Reworking a nanobody against a DRTGG domain-containing protein

The nanobody covers a patch of helices and neighboring loops on its target, a DRTGG domain-containing protein. The surface mixes hydrophobic side chains with charged groups and backbone atoms available for hydrogen bonding.

Target sequence: MANPASSKSLTLADVRDLLEAEVLNGNDLSIKVETIGAADLLSDVLATSKPGTLLLTGLVSAQVIRTAIITDLCGVVFVRGKRPTEDIISLARESNIPVLATKLRMFEAAGRLYKAISEIQ

Starting nanobody: QVQLQESGGGLVQAGGSLRLSCAVSGSTVRFNRMGWYRQAPGKQREFVASIRYSGRTNYRDSVKGRFTISRDNAKNTVYLQMNSLKPEDTAVYYCNAFGVPGGGHFYLLKYWGQGTQVTVSS

Backbone model:
Amino acid sequence: MANPASSKSLTLADVRDLLEAEVLNGNDLSIKVETIGAADLLSDVLATSKPGTLLLTGLVSAQVIRTAIITDLCGVVFVRGKRPTEDIISLARESNIPVLATKLRMFEAAGRLYKAISEIQ
Amino acid sequence: QVQLQESGGGLVQAGGSLRLSCAVSGSTVRFNRMGWYRQAPGKQREFVASIRYSGRTNYRDSVKGRFTISRDNAKNTVYLQMNSLKPEDTAVYYCNAFGVPGGGHFYLLKYWGQGTQVTVSS
């Protein structure tokens, strides 16, 4: 009897392609994204995130990676062409937090992902 | 004064098993994330496995199904069970741990162990 529990979801590889993103840290892009969060304030991330959330943010700070560790984000996408500094990337590497960057603005990035998720069901 | 001490390494034939342990001493801080990394001679240190306080895990693709990470929160210890070992698993294995104090996205506690050698002979 086949296992019916499996369902499709976006992977980080799908996110990279949909957002035309550069991968700044990541050794497994097959990781599944459980949900999407978009925030530029860390208090909002802490209040609303759950394990497996992919965070879209324009905030360039090591505190983003610290928050990802606390809340167990599946990855971080910097939007609007924002680029994390090398110390932020090094921390992400040491903690195995995937990091992508896109030139898309928040609305377009979130919109593309929302549309793709809706098409999967 | 916080120390991470790896143990359990050694020499094993291909196909064999080893269990690594990493004990944290000198601290009662809860660690949000603990993990294992490895470094072979002439190569950069690479991710092997991680485990969260909740028990959620991640693995590098090449070890999935062969390695199992677990933790004992009461003993503040993380383990790596390594089965079906291959010569390419030969490396020094390091544990690490990350903790973020309450309210404390401003501070990241991070520690690395000294490493334990794993050698897999063909």

Every complex described here is a computer model, so the binding outcomes are predictions as well, with nothing measured. Numbering runs sequentially along each chain and follows no antibody scheme. Substitutions are always in the binder, and each mutant is compared with its parent, the best design so far.

1. The R52D/K110Q mutant's predicted affinity for the target decreases sharply. In the parent, R52 in CDR2 forms a salt bridge with target D72, and K110 in CDR3 does the same with target E94. The mutant cannot be placed reliably, but removing these positive charges and putting a carboxylate near target D72 probably suits the acidic surface poorly.

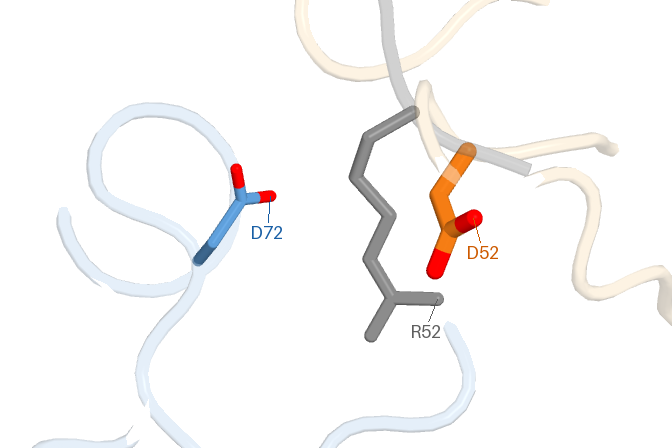
R52D beside target D72, with the old side chain in gray, the new one in orange and target residues in blue. In every panel, a dashed line is a polar contact in that particular model; the description keeps to bonds found in a majority of the models.

2. Modeled engagement of the target by the F98Y mutant wanes dramatically. The parent's F98, in CDR3, rests against target I69, E94 and S95, whereas the tyrosine version yields no trustworthy complex. Only a hydroxyl is added, which suggests that the site lacks room or a polar partner for it.

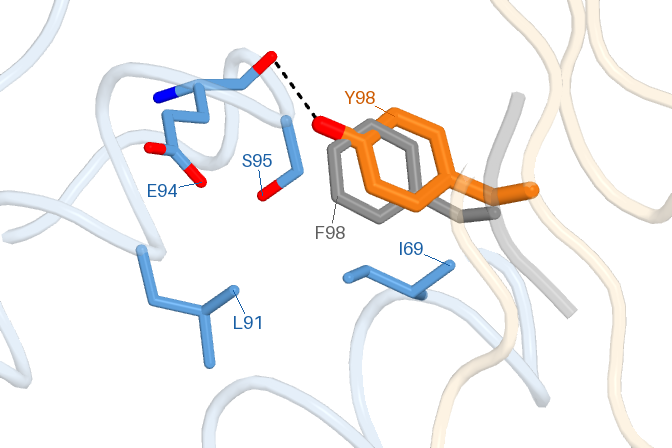
F98Y among target I69, L91, E94 and S95.

3. With L108V in CDR3, the binder's predicted affinity falls. Leucine lies against target R66, I69 and L91; valine keeps R66 and I69 but trades L91 for I70. Binder S50 gains a hydrogen bond to target N96, yet the shorter, branched valine seems to fit the helical surface less well.

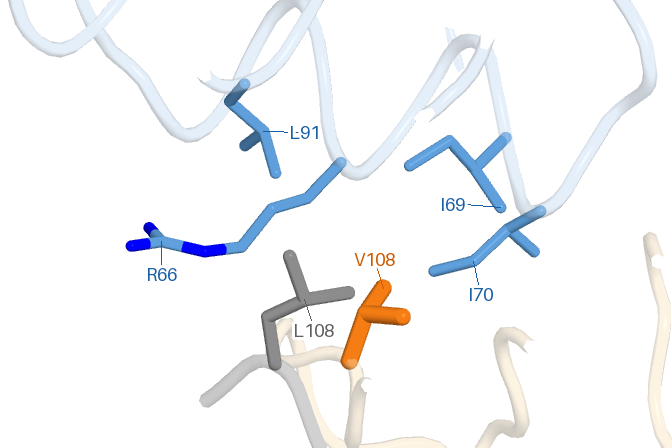
L108V with target R66, I69, I70 and L91.

4. V100G and F106I, placed in the parent's CDR3, shift predicted binding favorably, and both are carried forward. Glycine gives up valine's contact with target I70, and isoleucine only grazes target Q63, where phenylalanine rests in the parent. Binder H105 now meets target I70. The loop may be settling into a better position, though neither substitution can be credited alone.

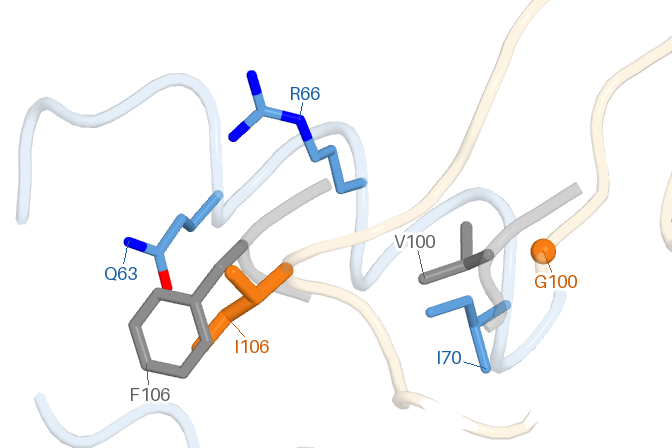
V100G and F106I near target Q63, R66 and I70.

5. The R52S mutant's predicted affinity increases, making it the new parent. Serine replaces the salt bridge to target D72 with a hydrogen bond. Nearby, binder S54 gains a hydrogen bond to the same aspartate, binder S50 bonds to target N96, and binder R56 reaches target P51. A small side chain plausibly lets CDR2 sit closer.

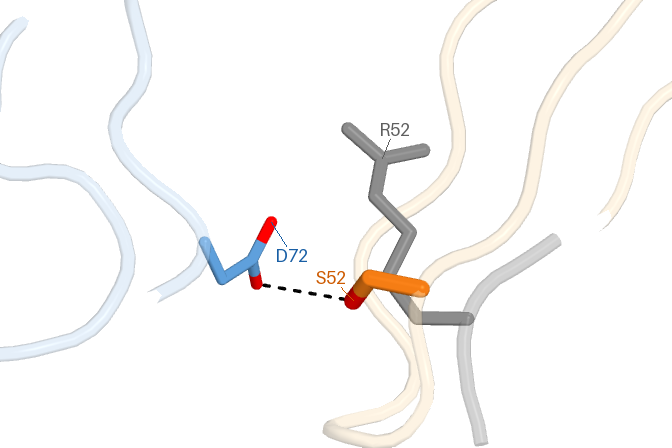
R52S next to target D72.

6. Engagement by the N32W/H105L mutant is predicted to weaken greatly. In CDR1, N32 lies against target I69 and I70, but tryptophan finds no lasting contact. In CDR3, position 105 moves from target L46 to Q63, R66 and T67, with a backbone hydrogen bond to R66. Binder Y53 meets target D72, while framework Y37 loses its bonds to the target backbone at R93 and N96. The new contacts appear to come at the price of a shifted binder.

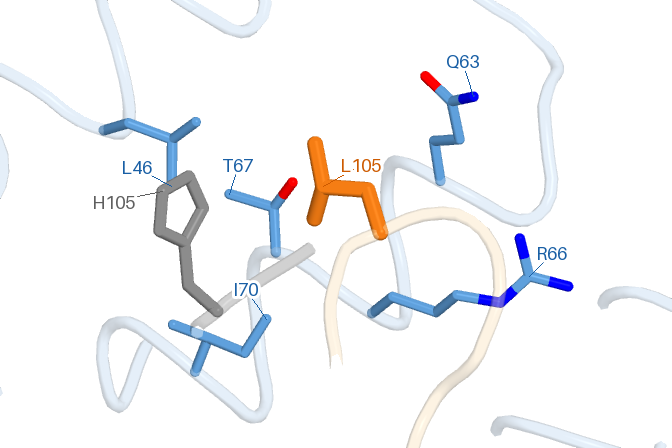
H105L with target L46, Q63, R66, T67 and I70, the old binder overlaid on the new pose.

7. The binder takes S52N, and its computed affinity falls. Asparagine still touches target D72 and hydrogen bonds to it. However, binder R56 leaves target P51 and G52, and binder K64 loses its bond to target S30, so the extra bulk may displace the surrounding segment.

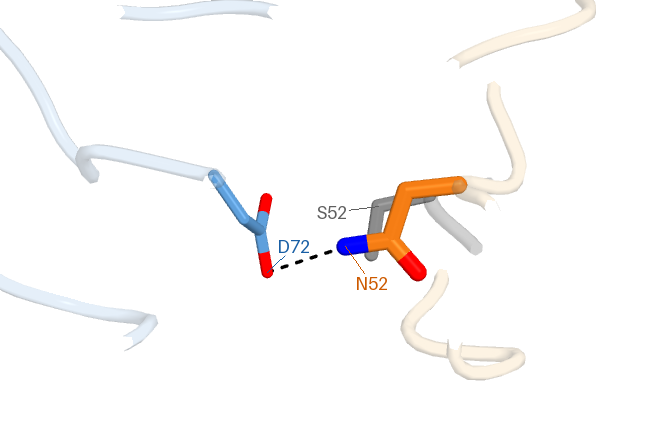
S52N beside target D72.

8. Putting N58S and G102L into the parent improves predicted binding, and both are kept. In CDR2, N58 only brushes target I31 and N96, whereas serine nestles against target D28 and I31 and hydrogen bonds to target N96. Binder R56 adds contact with target C74, and binder Y59 makes a backbone hydrogen bond to target D28, although binder F98 loses target L91. Position 102 in CDR3 has no stable contact before or after. That points toward the serine, but no mutant separates the two.

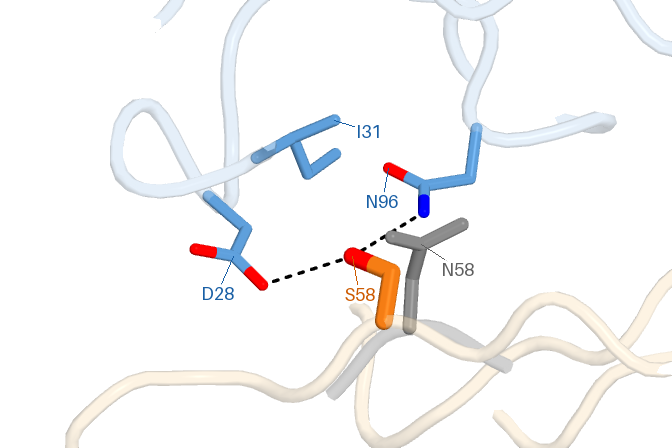
N58S with target D28, I31 and N96.

9. The S50T/F98V mutant's expected affinity decreases steeply. Threonine in CDR2 preserves serine's contact and hydrogen bond with target N96. Valine at 98 keeps only target I69, losing E94 and S95, and framework Y37 and R45 also lose contacts with target E94. The missing ring is the likelier cause.

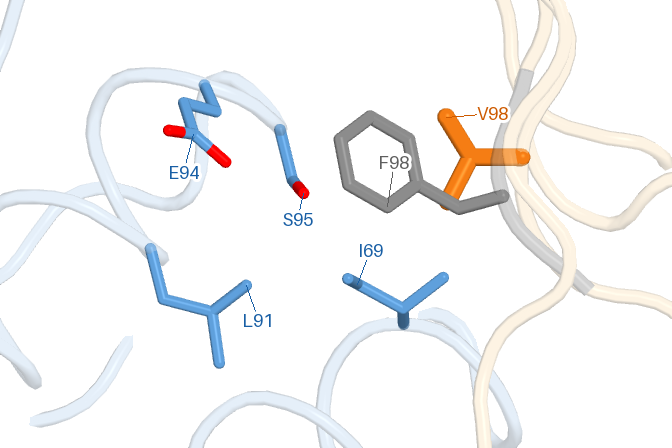
F98V among target I69, L91, E94 and S95.

10. Modeled engagement by the Y107S/K110T mutant wanes. Neither residue at CDR3 position 107 holds a target contact. Threonine at 110 gives up lysine's packing and salt bridge with target E94, and binder R45 loses its bridge there too, probably leaving that glutamate's charge less well balanced.

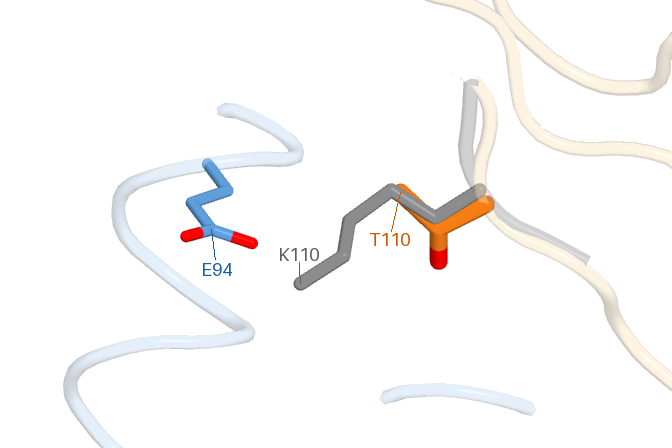
K110T near target E94.

11. With G103I and L108D, the binder's predicted affinity drops. Position 103 in CDR3 makes no lasting contact either way. Aspartate at 108 forms a salt bridge with target R66 but abandons target I69, and binder R45 loses its bridge to target E94. The new charge pair apparently cannot repay those losses.

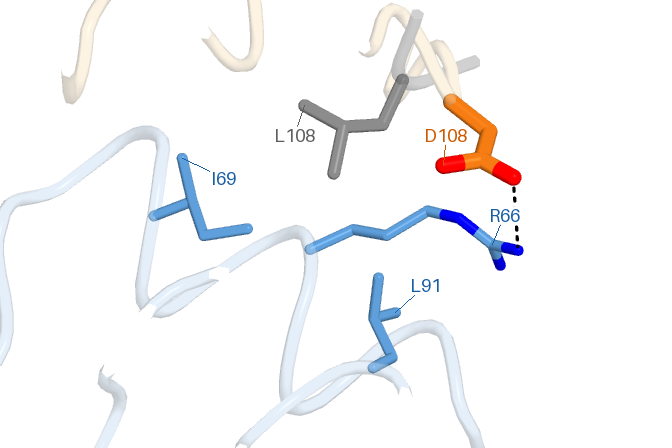
L108D with target R66, I69 and L91.

12. R33Q and K110R, introduced into the parent, shift predicted binding very unfavorably. R33 in CDR1 pairs with target D72 and leans on target S95, while binder K110 pairs with target E94. No dependable pose emerges for the mutant. Losing the charge at 33 is a reasonable suspect, though the bulkier arginine at 110 could contribute.

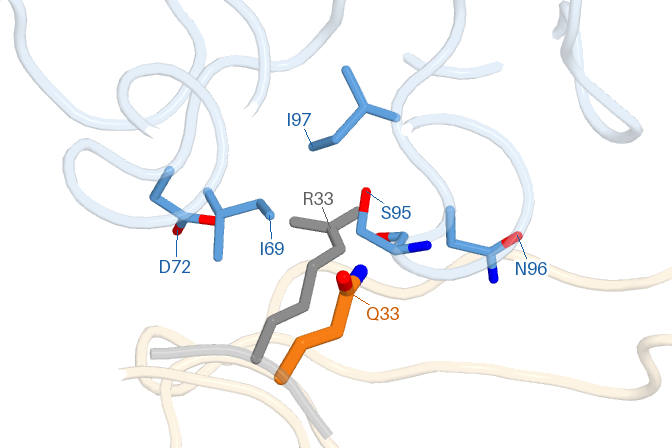
R33Q amid target I69, D72, S95, N96 and I97.

13. The R30L/F98N mutant's computed affinity decreases. In CDR1, leucine loses arginine's glancing contact with target I70. Asparagine at 98 still meets target I69 and S95 and hydrogen bonds to the backbone of target E94, but the salt bridge from binder R45 disappears. A small amide seems an incomplete replacement for a broad aromatic face.

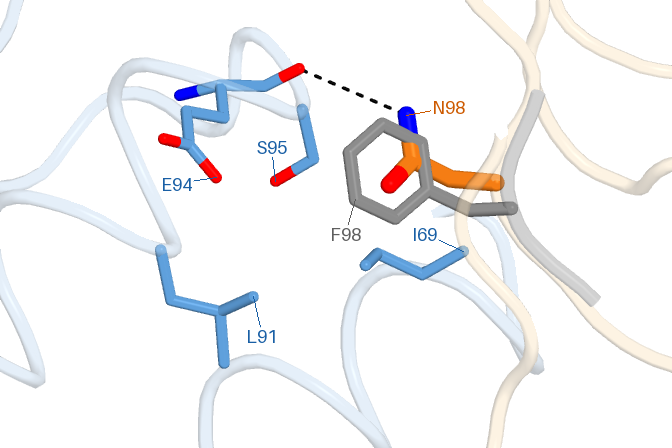
F98N with target I69, L91, E94 and S95.

14. Predicted engagement by the S52F/L108K mutant fades severely. In the parent, S52 hydrogen bonds to target D72, and L108 covers target R66 and I69. The mutant's placement is too uncertain to read contacts from. Phenylalanine may crowd the aspartate, and lysine may be repelled by the target's arginine.

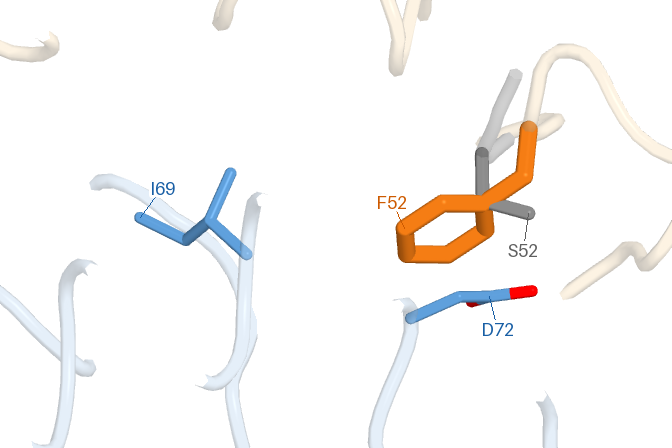
S52F near target I69 and D72.

15. The binder takes N96T and F98L in CDR3, and its modeled affinity plunges. Threonine loses asparagine's hydrogen bond to the backbone of target E94, while leucine retains target I69 and S95 but misses E94. Framework R45 and W112 let go of that glutamate too, suggesting that the whole cluster around it loosens.

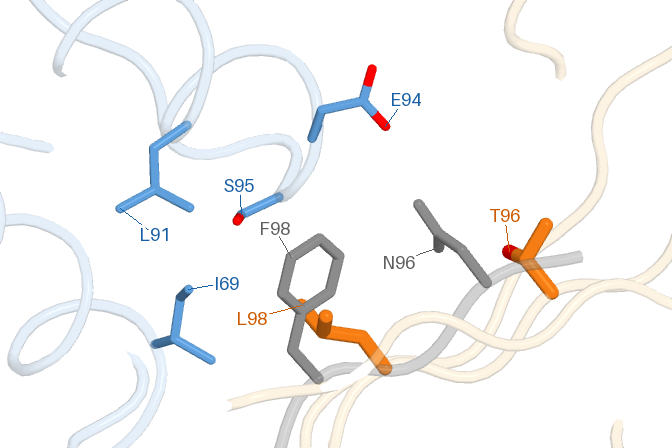
N96T and F98L with target I69, L91, E94 and S95.

16. Placing F98A and L108Q in the parent makes predicted binding much weaker. Alanine only skims target I69 and no longer reaches E94 or S95, while glutamine keeps target R66 but loses I69. Binder R45 and N96 also lose their bonds to target E94. Together the substitutions probably strip too much hydrophobic cover from the helices.

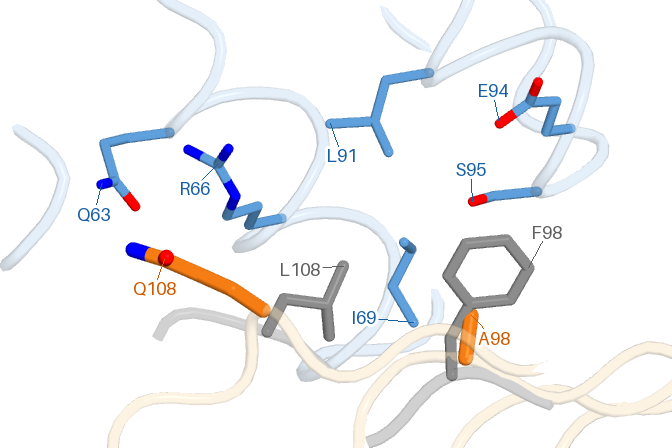
F98A and L108Q with target Q63, R66, I69, L91, E94 and S95.

The best design overall is mutant 8, which carries R52S, N58S, V100G, G102L and F106I. It is predicted to bind far better than the starting nanobody, and its interface is modeled with confidence.

Final nanobody: QVQLQESGGGLVQAGGSLRLSCAVSGSTVRFNRMGWYRQAPGKQREFVASISYSGRTSYRDSVKGRFTISRDNAKNTVYLQMNSLKPEDTAVYYCNAFGGPLGGHIYLLKYWGQGTQVTVSS

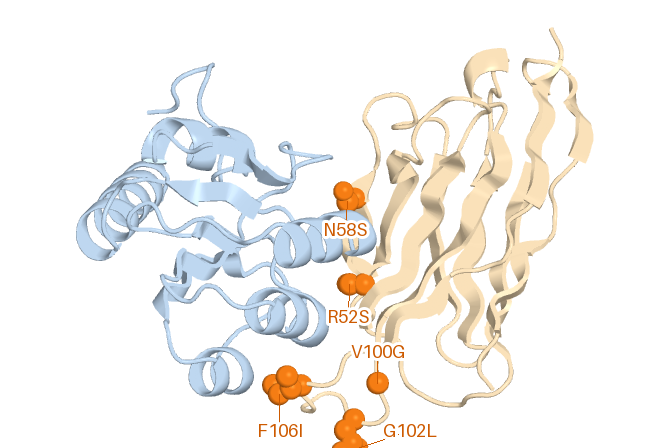
The whole final complex, with the target in pale blue, the binder in pale orange and side chains that differ from the start as orange spheres.

So what does this target want? On the helices, the predictions favor hydrophobic cover for target I69 from binder F98 and L108. Every mutant that replaces either does worse, although only F98Y and L108V are tested alone. Around target E94, they favor positive charge from binder K110 and R45, aromatic contact from Y37 and W112, and a hydrogen bond from binder N96 to the target backbone.

Along the target's loops, the predictions favor binder R33 and R56 as charge partners for target D72, with small polar residues in CDR2. Serine at binder position 52 is the clearest case, and serine at 58, facing target D28, I31 and N96, probably helps too. They disfavor bulk or negative charge at binder position 52, shorter or polar side chains at 108, and exchanging the ring at 98, even when the replacement makes a new hydrogen bond.